Researcher: The target is a TetR family transcriptional regulator from Bacillota. Where does the binder sit on it?

Modeller: The 69-residue minibinder lies on a mostly helical surface that mixes hydrophobic and charged residues. All structures and binding effects here are computed predictions, not laboratory measurements.

Researcher: The target sequence is: MDKSDNTKNQLIEAVIGLLQECNDVSEITSRKITERAKINLSTINYHFASKDELINIAVNKLIGDAADAYFQDMKNNMKSPKDKLRDFLVGISDIAVDYKKYIREMIPYILLKGEFTQTIEILPLVKECFQESKNDEECKIISYQLISFMQLVFYRADEFKSFSKIDIMNKQERDRLVDIQLDLFIK

The starting binder is: MSKFAVDIAKAFQLTMGIYAAVYFGGVELSEEELVEAAKRLYGEDNPDLPILIEQRLERYRRAKERAAQ

Predicted starting complex, target first:
């Protein structure tokens, strides 16, 4: 193991610890990071492009490790296409709510500027749910509706609760909303 | 939208793509495709690219091992 790699990992882990303790990412300073890691203040820019890049790496590791833990228990289930799609939508929603202080900030980019990444990713499952009953164009539209609706409801959770009386911060209500949405398209 | 939020969004979507491919029968990914996606996401001249690629590959390999069991 390279000593430089060990130092980079120590800095990443220090940021992860601070992320779990802070209310806002802006509270995380280079001084706090290096004090927690017990490393010289100038070391961050020696190993990383910037403090912001280090924080980005740490946030992605934190959320990725949570997602890995969440999905690992699903590897052995043989389920219908609808049930697989449900489990994915429920899973991504659970992670989004658990890490909402980071993930909610992403949503305007994903909705307004980003590529249709998640829509494309679920498209094979949506096509499998409908097989020959819906064509490629219809499946693409359904995939976009499923993903975009959930992203928008997550971003506007308070307004949606006022309108619908559904509180997506409550696990049971959130899962029920996923089921309602799927049942609108898939019998 | 801040650059920070944009970078997190891209990384999050790439990570969820791993799970869609490995656990749910989504779009298939090879290790080569994952590396190329990370290069496009983070930039080929990003000095942090090696650690970012290794984190993604390690996660992908763990997920594939669990799915095979």

Each round mutates the best binder so far, the parent. What does the first mutation, Phe12→Ile in helix 1, do?

Modeller: It is predicted to weaken binding. Phe12 nestles among the target's Ile63, Ile92, Ile103 and Met106, whereas the variant cannot be placed reliably. Isoleucine is also hydrophobic, but probably too short to fill that space.

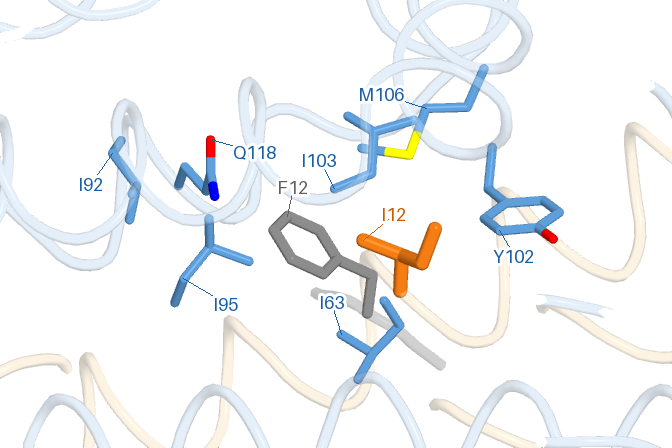
Phe12→Ile, with the old side chain in gray, the new in orange and target residues, including Ile63, Ile103 and Met106, in blue. The close-ups each come from a single predicted structure, whose polar contacts are dashed; only those that persist from model to model count as bonds in the text.

Researcher: What about Val6→Met, in the same helix?

Modeller: Predicted binding is essentially unchanged, so the parent stays. Valine touches the target's Tyr109, while methionine meets Met106 instead. Other contacts come and go, and the exchanges seem to balance.

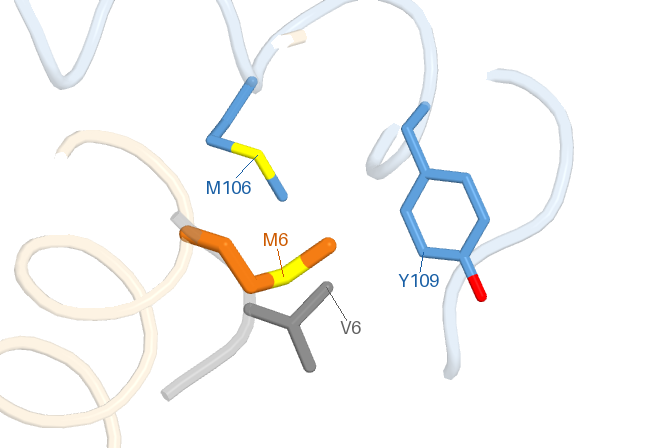
Val6→Met beside target Met106 and Tyr109.

Researcher: How does Asp48→Arg in helix 3 fare?

Modeller: It is expected to weaken binding. Asp48 touches the target's Phe48 and Ile57 and hydrogen-bonds to the Ala49 backbone, though it lies near the like-charged Glu53. Arginine might relieve that repulsion, yet the variant has no dependable placement. Perhaps the longer side chain does not fit.

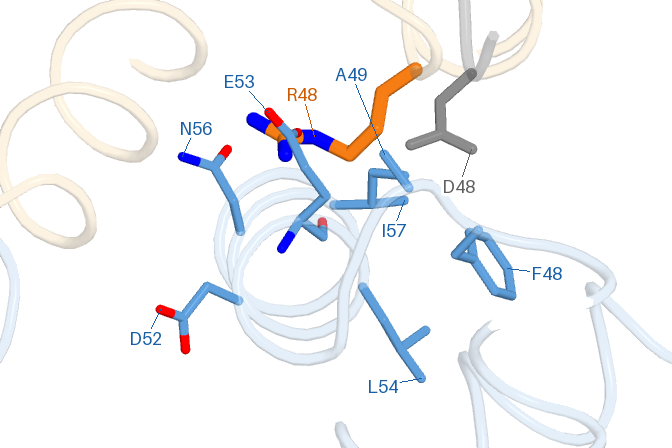
Asp48→Arg, laid onto the parent's pose, near target Phe48, Ala49, Glu53 and Ile57.

Researcher: And Arg66→Tyr, near the end of that helix?

Modeller: Modelled binding holds about level, and arginine stays. Both side chains rest against the target's Gln72, a contact that apparently needs no positive charge.

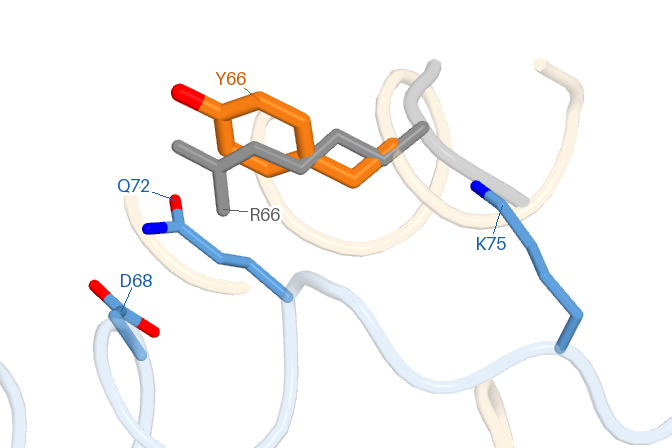
Arg66→Tyr with target Asp68, Gln72 and Lys75.

Researcher: Back in helix 1, what comes of Lys3→Asn?

Modeller: No real change in binding is predicted, so it is not adopted. Lys3 forms a salt bridge with the target's Glu53, and asparagine finds no lasting partner. That bridge seems to add little, as is common when water competes for the charges.

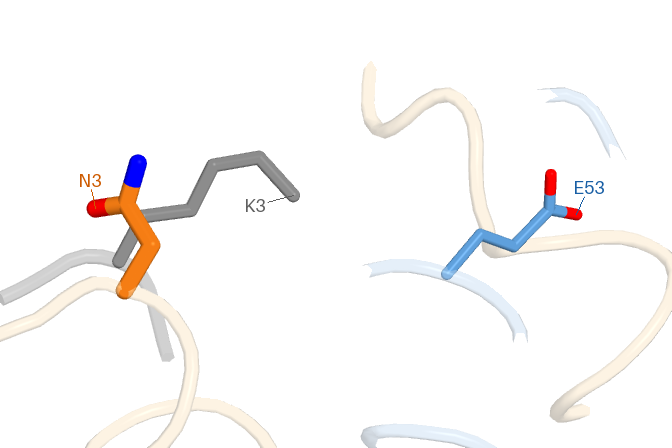
Lys3→Asn and target Glu53.

Researcher: What happens with Tyr19→Arg, further along helix 1?

Modeller: That mutation is predicted to weaken binding. Tyr19 lies against the target's Ala67, Asp68 and Phe71 and hydrogen-bonds to the Asp68 backbone. With arginine, the binder's position becomes uncertain. A possible charge pair with Asp68 seems a poor substitute for the ring.

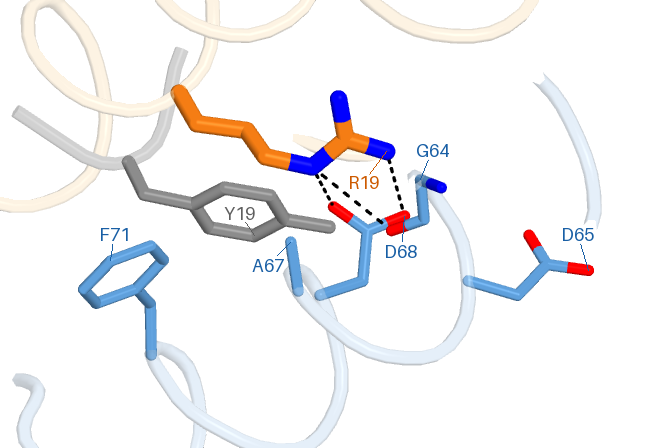
Tyr19→Arg near target Ala67, Asp68 and Phe71.

Researcher: Does Arg62→Lys in helix 3 make a difference?

Modeller: It leaves predicted binding much the same, and the starting design remains the parent. Arginine makes a salt bridge with the target's Asp68, which lysine only grazes. Close pairing there appears dispensable.

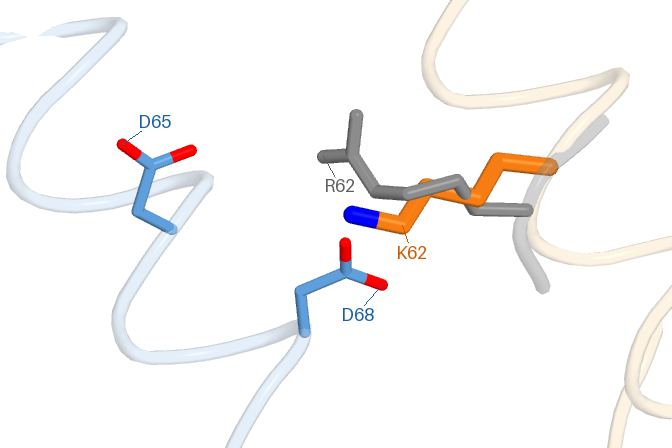
Arg62→Lys with target Asp65 and Asp68.

Researcher: The next round is Gln13→Glu, midway along helix 1.

Modeller: This is predicted to strengthen binding, and it becomes the parent. Both residues touch the target's Ile110, Thr117 and Gln118, while the binder's Phe12 loses contact with target Ile92. Glutamate adds negative charge in nearly the same shape, but the contacts do not explain the gain.

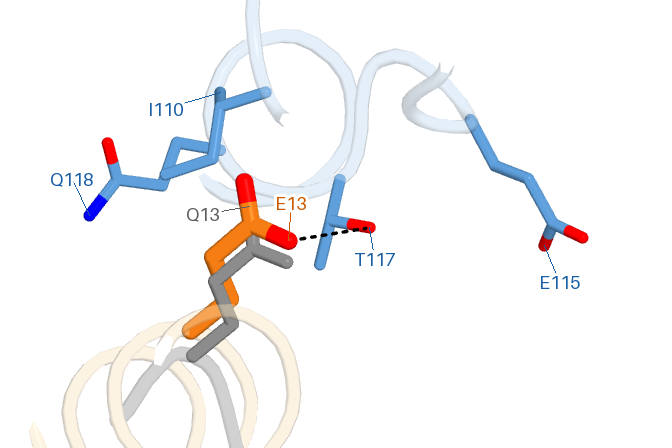
Gln13→Glu among target Ile110, Thr117 and Gln118.

Researcher: What does Ile8→Phe do in that helix?

Modeller: It is computed to strengthen binding and is carried forward. In the parent, Ile8 touches only the target's Val59. Phenylalanine keeps that contact and reaches Ile63 and Tyr102, probably filling hydrophobic space that isoleucine leaves open.

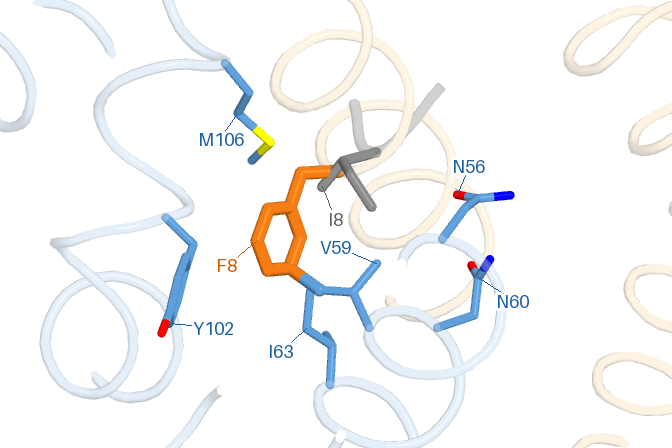
Ile8→Phe beside target Val59, Ile63 and Tyr102.

Researcher: And Tyr19→Ser?

Modeller: Serine is predicted to weaken binding greatly. It still touches the target's Phe71, but gives up Ala67 and Asp68, including the hydrogen bond to Asp68. The binder's Glu13 and Val27 lose contacts too. Together with the arginine result, this suggests the site suits an aromatic ring with a polar tip.

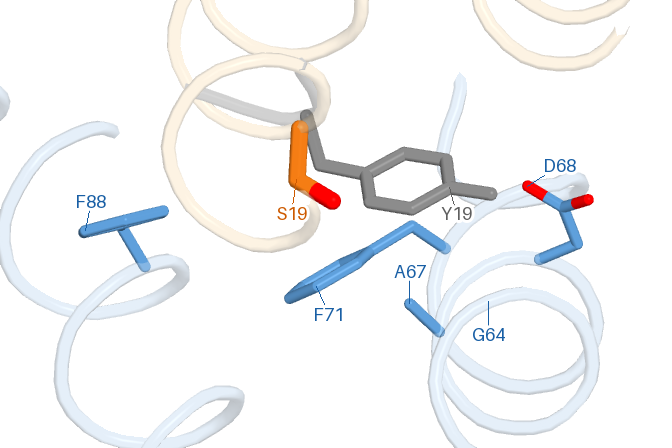
Tyr19→Ser with target Ala67, Asp68 and Phe71.

Researcher: How about Met16→Tyr, one helical turn earlier?

Modeller: Binding is predicted to weaken sharply. Met16 sits against the target's Ile92 and Ile95, and no trustworthy arrangement emerges with tyrosine. Flexible methionine may fit a nonpolar space that cannot take a rigid ring and its hydroxyl.

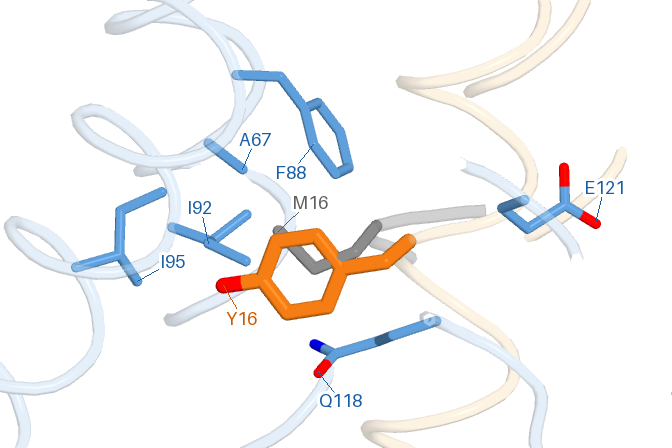
Met16→Tyr near target Phe88, Ile92 and Ile95.

Researcher: What follows from Leu52→Ile in helix 3?

Modeller: Expected binding stays where it is, so leucine remains. Either isomer touches the target's Ile57, suggesting that the branching matters little here.

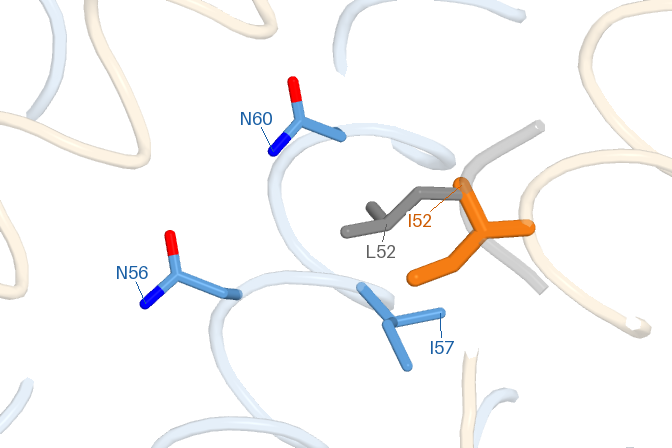
Leu52→Ile beside target Asn56, Ile57 and Asn60.

Researcher: And Arg56→Tyr, a turn further on?

Modeller: Tyrosine is predicted to strengthen binding, giving a new parent. Arginine hydrogen-bonds to the target's Asn60. Tyrosine does so too and also lies against that residue, which may steady the helix. Elsewhere, binder Gln55 gains a hydrogen bond to Asn60, and binder Phe4 and Phe8 reach target Leu19 and Tyr99, respectively.

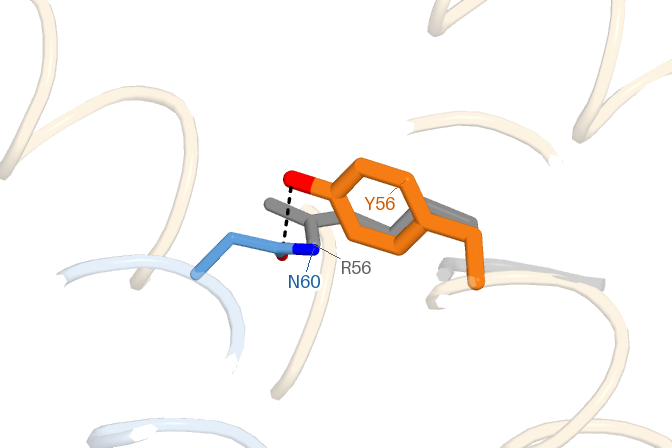
Arg56→Tyr and target Asn60.

Researcher: Returning to helix 1, what does Phe12→Met do?

Modeller: It is expected to weaken binding by a wide margin. Phe12 touches the target's Ile63, Ile103 and Met106 in this parent, and methionine keeps only Ile63. The neighbouring binder Glu13 also loses target Ile110 and Gln118. Since isoleucine falls short as well, the ring's size and shape seem to matter beyond hydrophobicity.

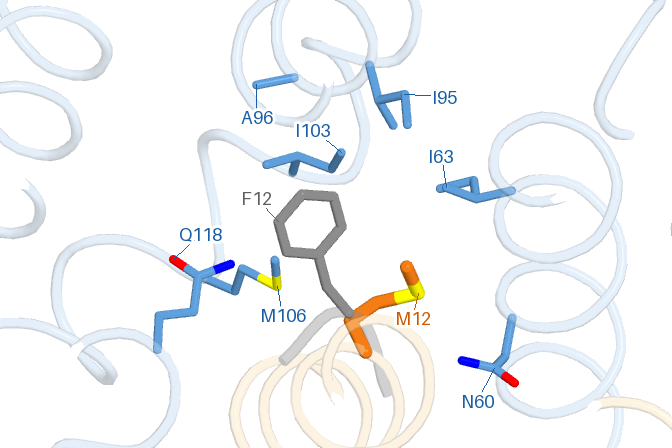
Phe12→Met among target Ile63, Ile103 and Met106.

Researcher: What about Phe8→His?

Modeller: The prediction is that it weakens binding. By now Phe8 contacts the target's Val59, Ile63, Tyr99, Tyr102, Ile103 and Met106. Histidine retains Val59 and Met106 and adds Asn56, while the binder's Phe4 also loses part of its packing. A smaller, more polar ring probably suits this hydrophobic patch less well.

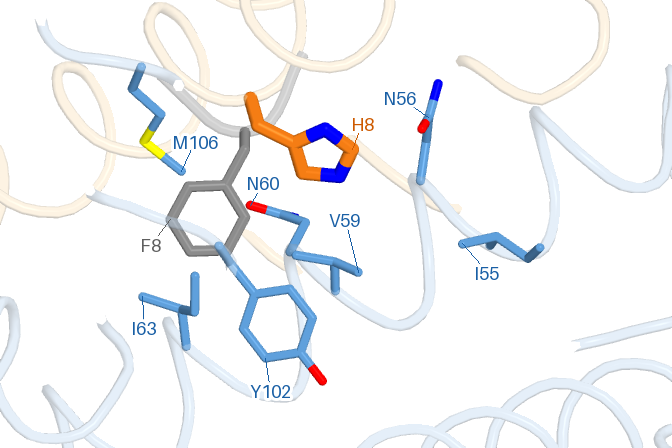
Phe8→His with target Asn56, Val59, Ile63, Tyr102 and Met106.

Researcher: How does Phe4→Trp fare, near the start of helix 1?

Modeller: It is predicted to weaken binding. Phe4 fits among the target's Leu19, Val25, Ile55, Val59 and Tyr102. Tryptophan keeps Val25 and Ile55 but trades the others for the polar Asp52 and Asn56, as though too bulky to settle in the same place.

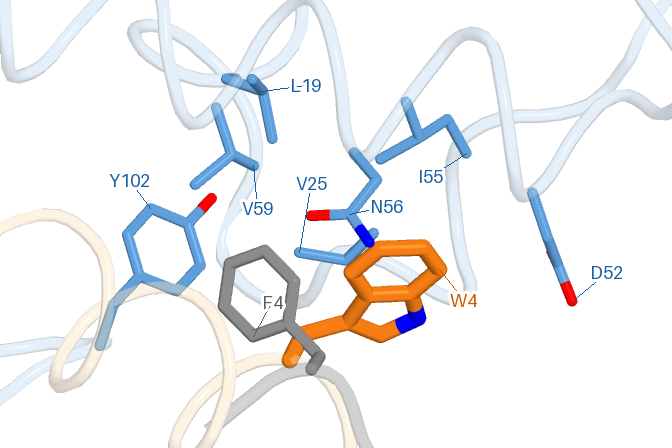
Phe4→Trp near target Leu19, Val25, Asp52, Ile55 and Asn56.

Researcher: And Lys10→His, in the same helix?

Modeller: Histidine is predicted to strengthen binding and is kept. Lysine only brushes the target's Tyr109, whereas histidine hydrogen-bonds to it, perhaps because its ring holds a nitrogen in position. The binder's Arg40, in helix 2, also gains a salt bridge with target Glu115, which may contribute.

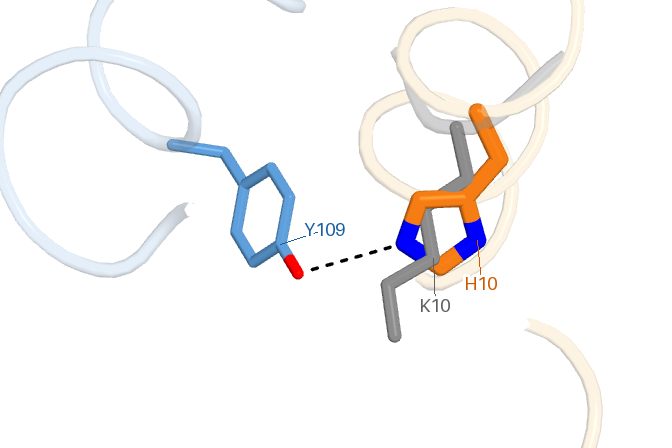
Lys10→His beside target Tyr109.

Researcher: Which design comes out best overall?

Modeller: The one carrying Gln13→Glu, Ile8→Phe, Arg56→Tyr and Lys10→His. It is predicted to bind far more strongly than the start, with a confidently modelled interface. Its sequence is: MSKFAVDFAHAFELTMGIYAAVYFGGVELSEEELVEAAKRLYGEDNPDLPILIEQYLERYRRAKERAAQ

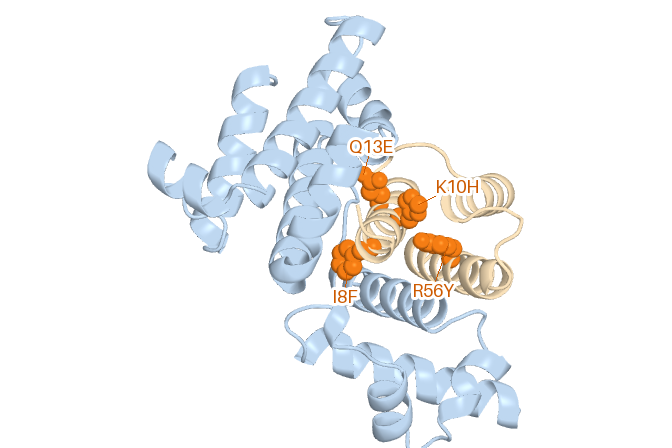
The whole final complex, with the target in pale blue, the binder in pale orange and side chains that differ from the start as orange spheres.

Researcher: So what does this target want from a binder?

Modeller: The predictions favor a closely fitted hydrophobic face on helix 1. Phenylalanines at binder positions 4, 8 and 12 cover the target patch around Val59, Ile63, Tyr102 and Met106. A flexible Met16 meets target Ile92 and Ile95, and Tyr19 offers target Phe71 a ring and Asp68 a hydrogen bond. The binder's Phe24 extends this surface toward target Phe88, though no mutation tests it.

Around that core, they favor glutamate at binder position 13 and hydrogen-bonding rings at 10 and 56, facing target Tyr109 and Asn60. Binder positions 3, 6, 52, 62 and 66 each tolerate the substitution tried. The predictions argue against removing the rings at 12 or 19, putting histidine at 8, adding bulk at 4 or 16, and replacing Asp48 with arginine, even with an acidic target residue nearby.